Student: The target is the archaeal tRNA(fMet)-specific endonuclease VapC: MIRMVEVLVDTSFIIAMANIPIKGMDRLEVKLGRVEFLIPDVVVKELERIAIDAGVKRAREARAALQLIYDARFRSKARMIDITKVSDTEGKSAKEGKVGSKVDDLIVGYAESAGCYVATLDREMIRRLRGRCAGIITLQDDTLTIA

The starting design is a 74-residue minibinder: QLDYEEFTELAKKKVEKIKKRGKKKAYERAEKAFEEFKELVKKGLSEEEFRNAKFELIDILFEINQKLEELERN

Structure prediction before any mutation:
């Protein structure tokens, strides 16, 4: 297995990885190659907000995701990236209006530009990404599948 | 990751919410943890140290929130 594939994760997926006993990683890697997870800084920011501000159940889930992200075993297979500067930054005349673009928009833009895989549980994200990135990884129950 | 200003604004709001729930010990613990975090950052932290400090405050605020919810379910 000598191929390496980059998989961009969204908030829904990293929360699932931290809180569900996910199955099927070995089979997925046989099919795709060695997986490296790309964790957007904006997803980490969102997790931090949830961990502070949400109700106990949701905050617990976000804390678990943050713990996973900083776990040395996970970090050997993952790295953090900044997806807000994926495309040309055509001039600095800060004009325009995309300030505060939704995390989802940033993920779609990065995946389309970079041609990487995206891991998400969100059906709307799957619909938006179809045909615009290398592929989509999701869960069917607790098992990783390609959508 | 949230920077210092973004994170402290959220943490401050959480401490204020804890204050409004009326348990003095919980508020005192939350306020103390928040003030200690701010003092630690003022001394200068590496990016990794800052990240660890944020996680520690998150843990403390979560434990306090969990305990408050437990007490309110009585």
């Amino acid at each position: 297995m000598i191929r390496m594939v980059e998989v961009l994760v969204d908030t829904s997926f990293i929360i699932a990885m931290a809180n569900i006993p996910i199955k099927g990683m070995d089979r997925l890697e046989v099919k795709l190659g060695r997986v490296e997870f790309l964790i957007p800084d904006v997803v980490v920011k969102e997790l931090e907000r949830i961990a502070i501000d949400a109700g106990v159940k949701r905050a617990r889930e976000a804390r678990a995701a943050l713990q996973l992200i900083y776990d040395a075993r996970f970090r050997s297979k993952a790295r953090m990236i900044d997806i807000t500067k994926v495309s040309d930054t055509e001039g600095k005349s800060a004009k325009e209006g995309k300030v505060g673009s939704k995390v989802d928009d940033l993920i779609v833009g990065y995946a389309e530009s970079a041609g990487c895989y995206v891991a998400t549980l969100d059906r709307e994200m799957i619909r938006r990404l179809r045909g615009r990135c290398a592929g989509i990884i999701t869960l069917q129950d607790d098992t990783l599948t390609i959508a | 990751q949230l920077d210092y200003e973004e994170f402290t604004e959220l943490a401050k709001k959480k401490v204020e919410k804890i204050k409004k729930r009326g348990k003095k010990k919980a508020y005192e613990r939350a306020e103390k943890a928040f003030e200690e975090f701010k003092e630690l950052v003022k001394k200068g932290l590496s990016e990794e140290e800052f990240r660890n400090a944020k996680f520690e405050l998150i843990d403390i605020l979560f434990e306090i929130n969990q305990k408050l919810e437990e007490l309110e379910r009585n």

Where do they meet?

Tutor: The binder's N-terminal loop and helices 1 and 3 face a mostly helical site on the target. There, hydrophobic I52, V56, A59 and L66 lie among Y70 and charged residues such as E48, R49, D53, R60 and R63. All structures and effects on binding here come from calculation, not experiment.

Student: The binder's loop residue L2 lies against target K45, E48 and R49, and its backbone hydrogen-bonds to E48. What does L2Q do?

Tutor: It is predicted to be tolerated, with no gain, so the baseline stands. Glutamine makes no lasting contact, suggesting that the leucine's interactions are dispensable.

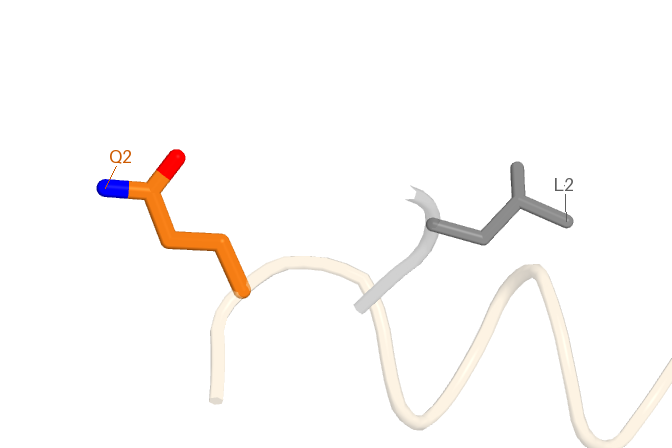
L2Q, with the old binder overlaid on the new pose and no target residue near enough to draw; close-ups show old side chains gray, new ones orange and target residues blue. Dashes in these pictures mark polar contacts in a single prediction; the discussion ignores those that don't recur across predictions.

Student: In helix 1, L10 touches target R49 and I52. What about L10V?

Tutor: This design is predicted to bind more tightly and becomes the baseline. Valine keeps both contacts, while binder Q66 reaches target V56 and binder F55 leaves target Q67. The shorter side chain may let the helices settle differently.

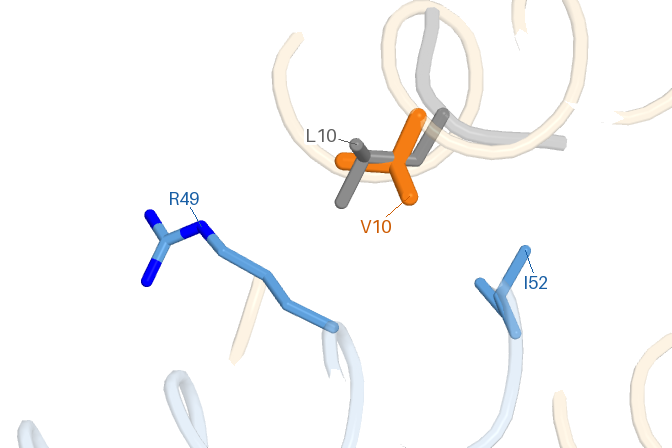
L10V beside target R49 and I52.

Student: F62, in helix 3, covers target V56, A59, R60 and R63. How does F62H fare?

Tutor: It is predicted to diminish binding. Histidine retains only V56 and R60, and its polar ring probably suits this largely nonpolar patch less well.

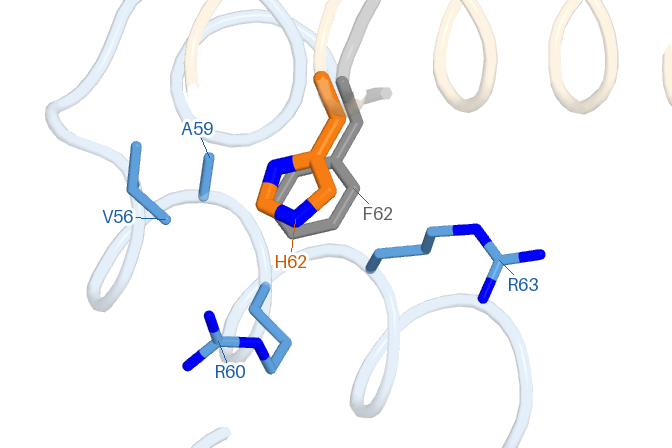
F62H with target V56, A59, R60 and R63.

Student: Further along helix 3, E69 rests on target V56. And E69Y?

Tutor: The calculation disfavors it. Tyrosine still touches V56, so the contacts offer no clear explanation.

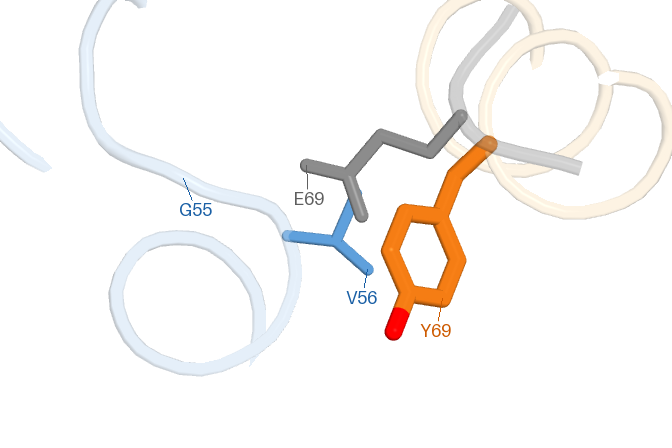
E69Y near target G55 and V56.

Student: At the binder's N-terminus, Q1 has a backbone hydrogen bond to target D41. What happens with Q1M?

Tutor: Predicted binding is about the same, so Q1 stays. Methionine keeps the bond, which needs no particular side chain, and adds a contact with target Y70 to no evident benefit.

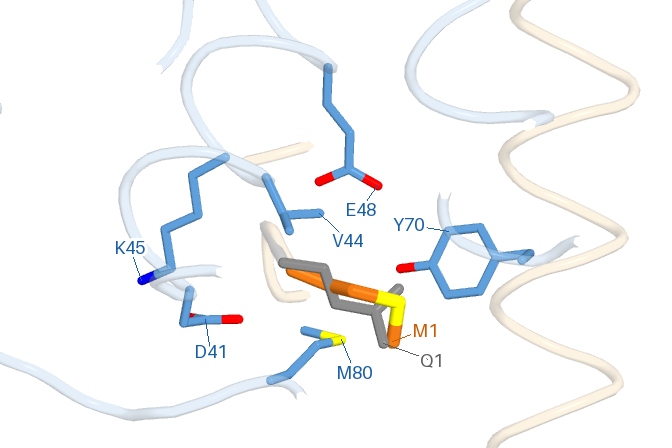
Q1M among target D41, V44, K45, E48, Y70 and M80.

Student: What if E69, lying on target V56, is shortened with E69A?

Tutor: That is predicted to be damaging. Alanine only grazes V56, binder Q1 loses its bond to target D41, and binder F55 regains target Q67. Which change matters is unclear.

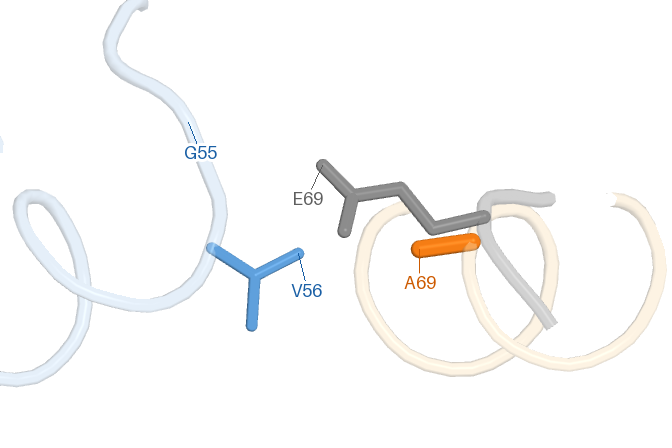
E69A near target G55 and V56.

Student: Back at F62, over target V56, A59, R60 and R63, what does F62I do?

Tutor: It is predicted to boost binding, and the baseline becomes L10V+F62I. Isoleucine touches just A59 and R60, but its neighbors rearrange: binder F55 meets target R63 as I58 leaves it, N65 reaches target V56, and Q66 hydrogen-bonds to target R60. Binder R51 also moves away from the like-charged target R75, while Q1 loses its D41 bond. A compact hydrophobic side chain may seat helix 3 better than either ring.

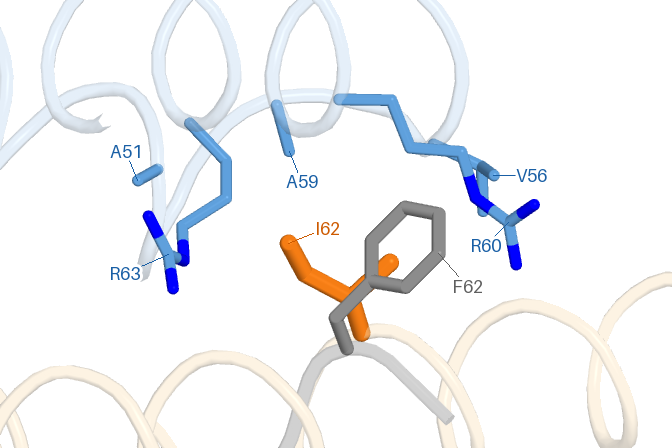
F62I with target A51, V56, A59, R60 and R63.

Student: On this baseline, E69 still contacts target V56. How about E69V?

Tutor: It is predicted to be tolerated, and the baseline is unchanged. Valine hardly reaches V56. Perhaps that matters less now that binder N65 also covers it.

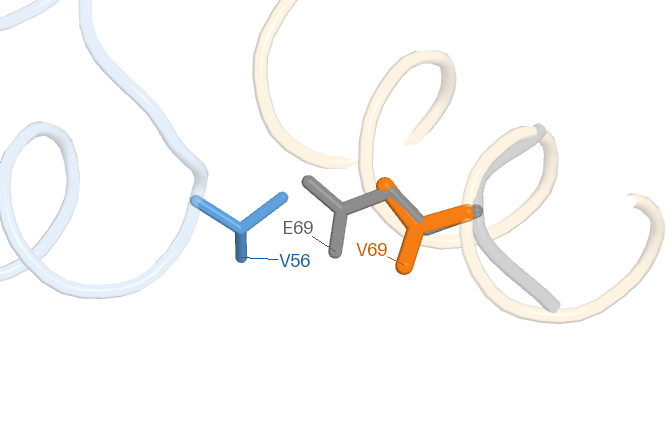
E69V beside target V56.

Student: Binder Q1 now hydrogen-bonds to target Y70. What does Q1M do in this setting?

Tutor: The calculation is again indifferent. Methionine leans on Y70 and makes a backbone bond to target D41, apparently an even exchange.

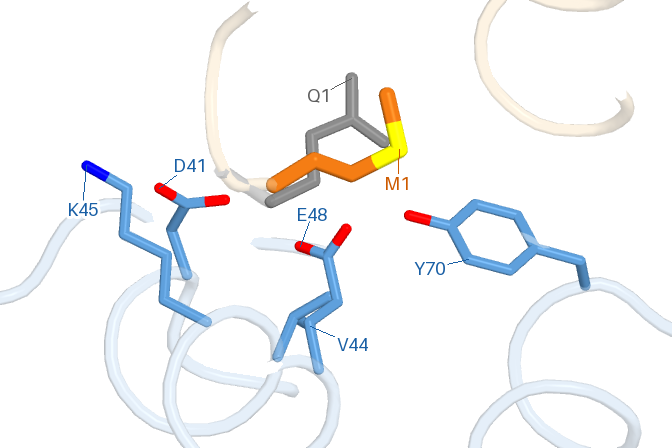
Q1M among target D41, V44, K45, E48 and Y70.

Student: L2 still meets target K45, E48 and R49. What about L2A?

Tutor: Predicted binding hardly moves, so L2 remains. Alanine has no persistent contact, while binder F7 picks up target E48. As with glutamine, the interface seems to manage without this loop position.

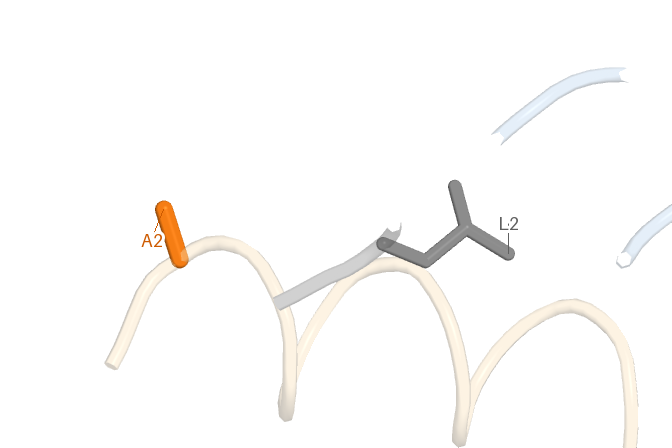
L2A, with the old binder overlaid on the new pose and no target residue near enough to draw.

Student: R51, in helix 3, lies against target Y70. What comes of R51H?

Tutor: This design is predicted to bind more weakly. Histidine still touches Y70, and binder F7 gains target E48. Binder L2 loses several contacts, but losing those was harmless before. Arginine's reach or charge may suit Y70 better, though the contacts don't establish that.

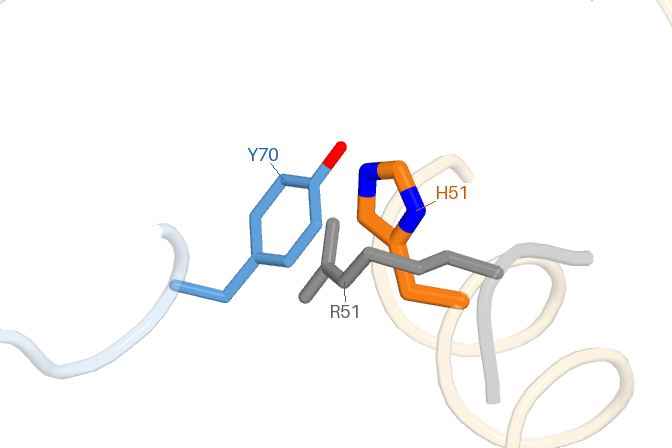
R51H beside target Y70.

Student: E6, in helix 1, forms salt bridges with target K45 and R49 and sits near the like-charged target E96. And E6A?

Tutor: It is predicted to be tolerated but is not adopted. Both bridges vanish, and binder L2 loosens its hold. Relief from E96 and new packing, binder F7 on target E48 and L61 on target I52, may compensate, although binder D3 now approaches the like-charged E48.

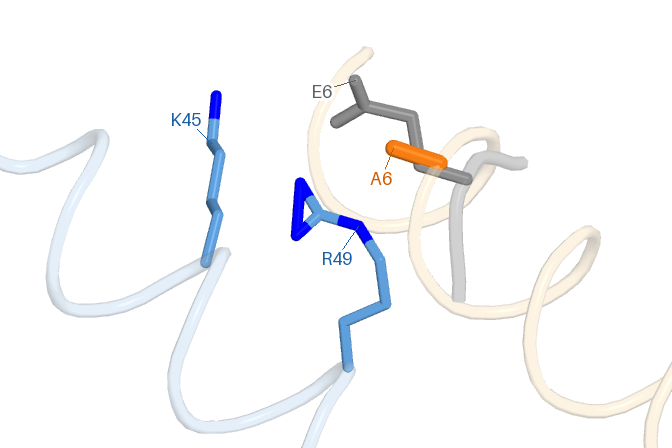
E6A with target K45 and R49.

Student: Its neighbor F7 sits against target I52. What does F7Y do?

Tutor: It is predicted to bind far more weakly. The ring still touches I52, while binder R51 nears target R75 again, I58 returns to target R63, and L2 leaves target R49. The added hydroxyl may be hard to accommodate in a tight, nonpolar space, shifting the binder.

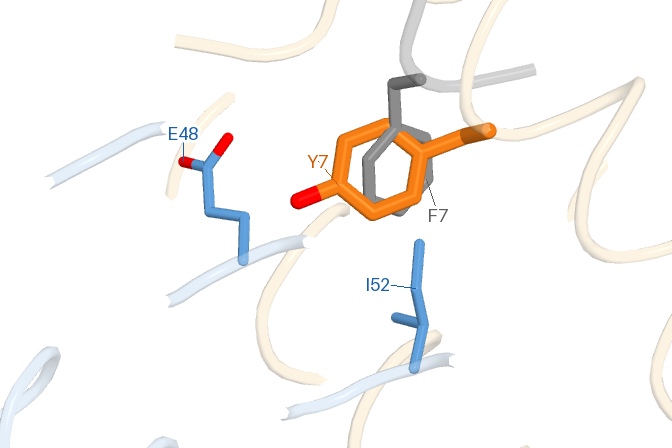
F7Y with target E48 and I52.

Student: What about E69D, at the glutamate touching target V56?

Tutor: The predicted effect is neutral, so E69 stays. Aspartate only brushes V56, binder N65 loses it too, and Q1 regains its bond to target D41. That weakens the idea that N65 compensates, and coverage of V56 alone cannot explain this position.

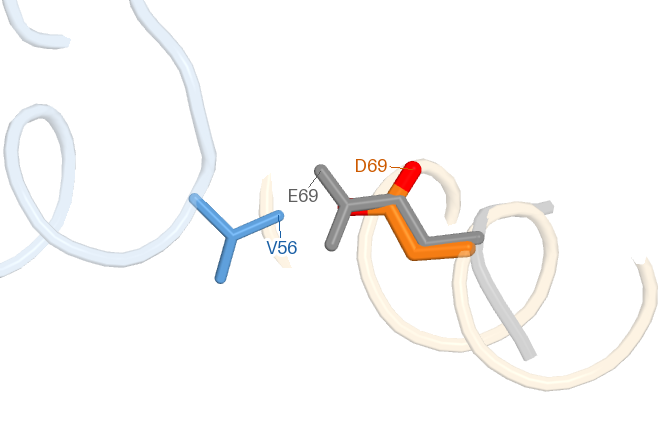
E69D beside target V56.

Student: K17, in helix 1, makes a salt bridge with target D53. How does K17Y fare?

Tutor: It is predicted to be tolerated, without displacing the baseline. Tyrosine finds no stable partner, and binder Q1 bonds to target D41. The bridge probably contributes little, as is common for ion pairs exposed to water.

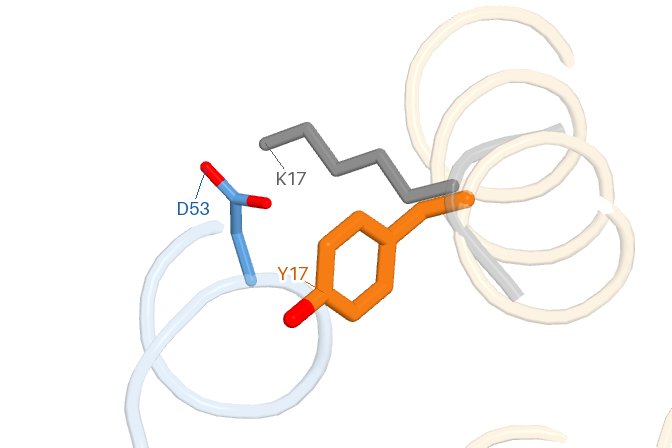
K17Y beside target D53.

Student: A11, also in helix 1, only skims target I52. What about A11L?

Tutor: The calculation sees no real difference, so A11 stays. Leucine does pack against I52, and binder Q1 bonds to target D41. With several binder residues already around I52, another may add little.

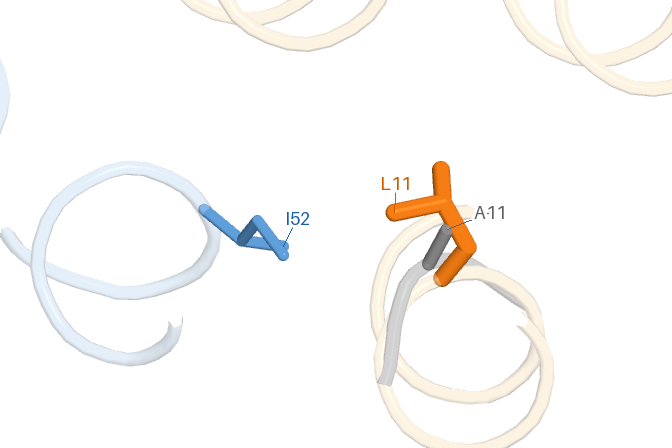
A11L beside target I52.

Student: Q66, in helix 3, touches target V56 and hydrogen-bonds to target R60. And Q66R?

Tutor: Predicted binding is essentially unchanged, and Q66 is retained. Arginine lies against both residues but gives up the hydrogen bond and puts positive charge near R60. The extra packing may offset those costs.

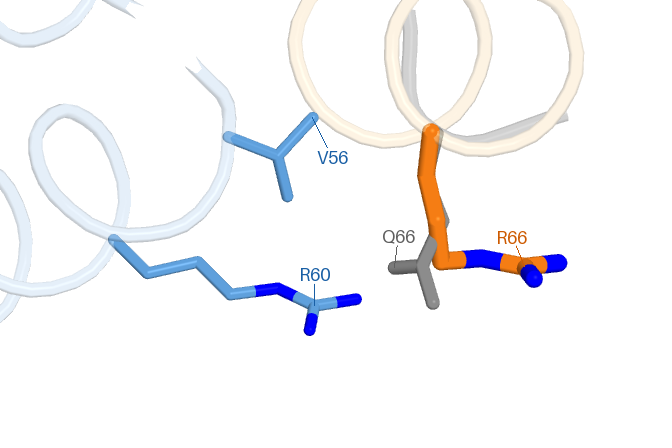
Q66R with target V56 and R60.

Student: Which design comes out best overall?

Tutor: L10V+F62I, which is predicted to bind far more tightly than the start: QLDYEEFTEVAKKKVEKIKKRGKKKAYERAEKAFEEFKELVKKGLSEEEFRNAKFELIDILIEINQKLEELERN

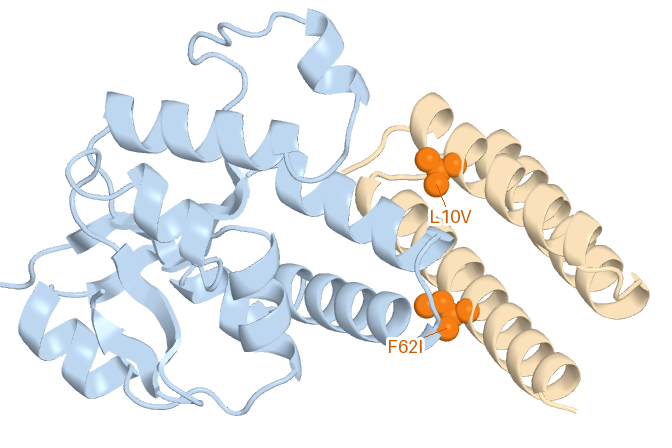
The whole final complex, target pale blue and binder pale orange, with side chains that differ from the start as orange spheres.

Student: So what does this target want from a binder?

Tutor: The predictions favor well-fitted hydrophobic side chains over sheer bulk. Around target I52, that means phenylalanine at binder position 7 and valine at 10, alongside K14 and I58. Over target A59 and R60, they favor isoleucine at 62, and against target Y70, arginine over histidine at 51. Binder F55, on target R63, L66 and Y70, and D59, paired with target R63, also line the modelled interface, though neither is varied here.

Binder positions 1, 2, 6, 11, 17 and 66 accept the mutations tried with no predicted gain. At 69, glutamate is a reasonable choice: valine and aspartate match it on the final baseline, while tyrosine and alanine are disfavored on the earlier one. The calculation argues against histidine at 51 or 62 and, most strongly, against tyrosine at 7.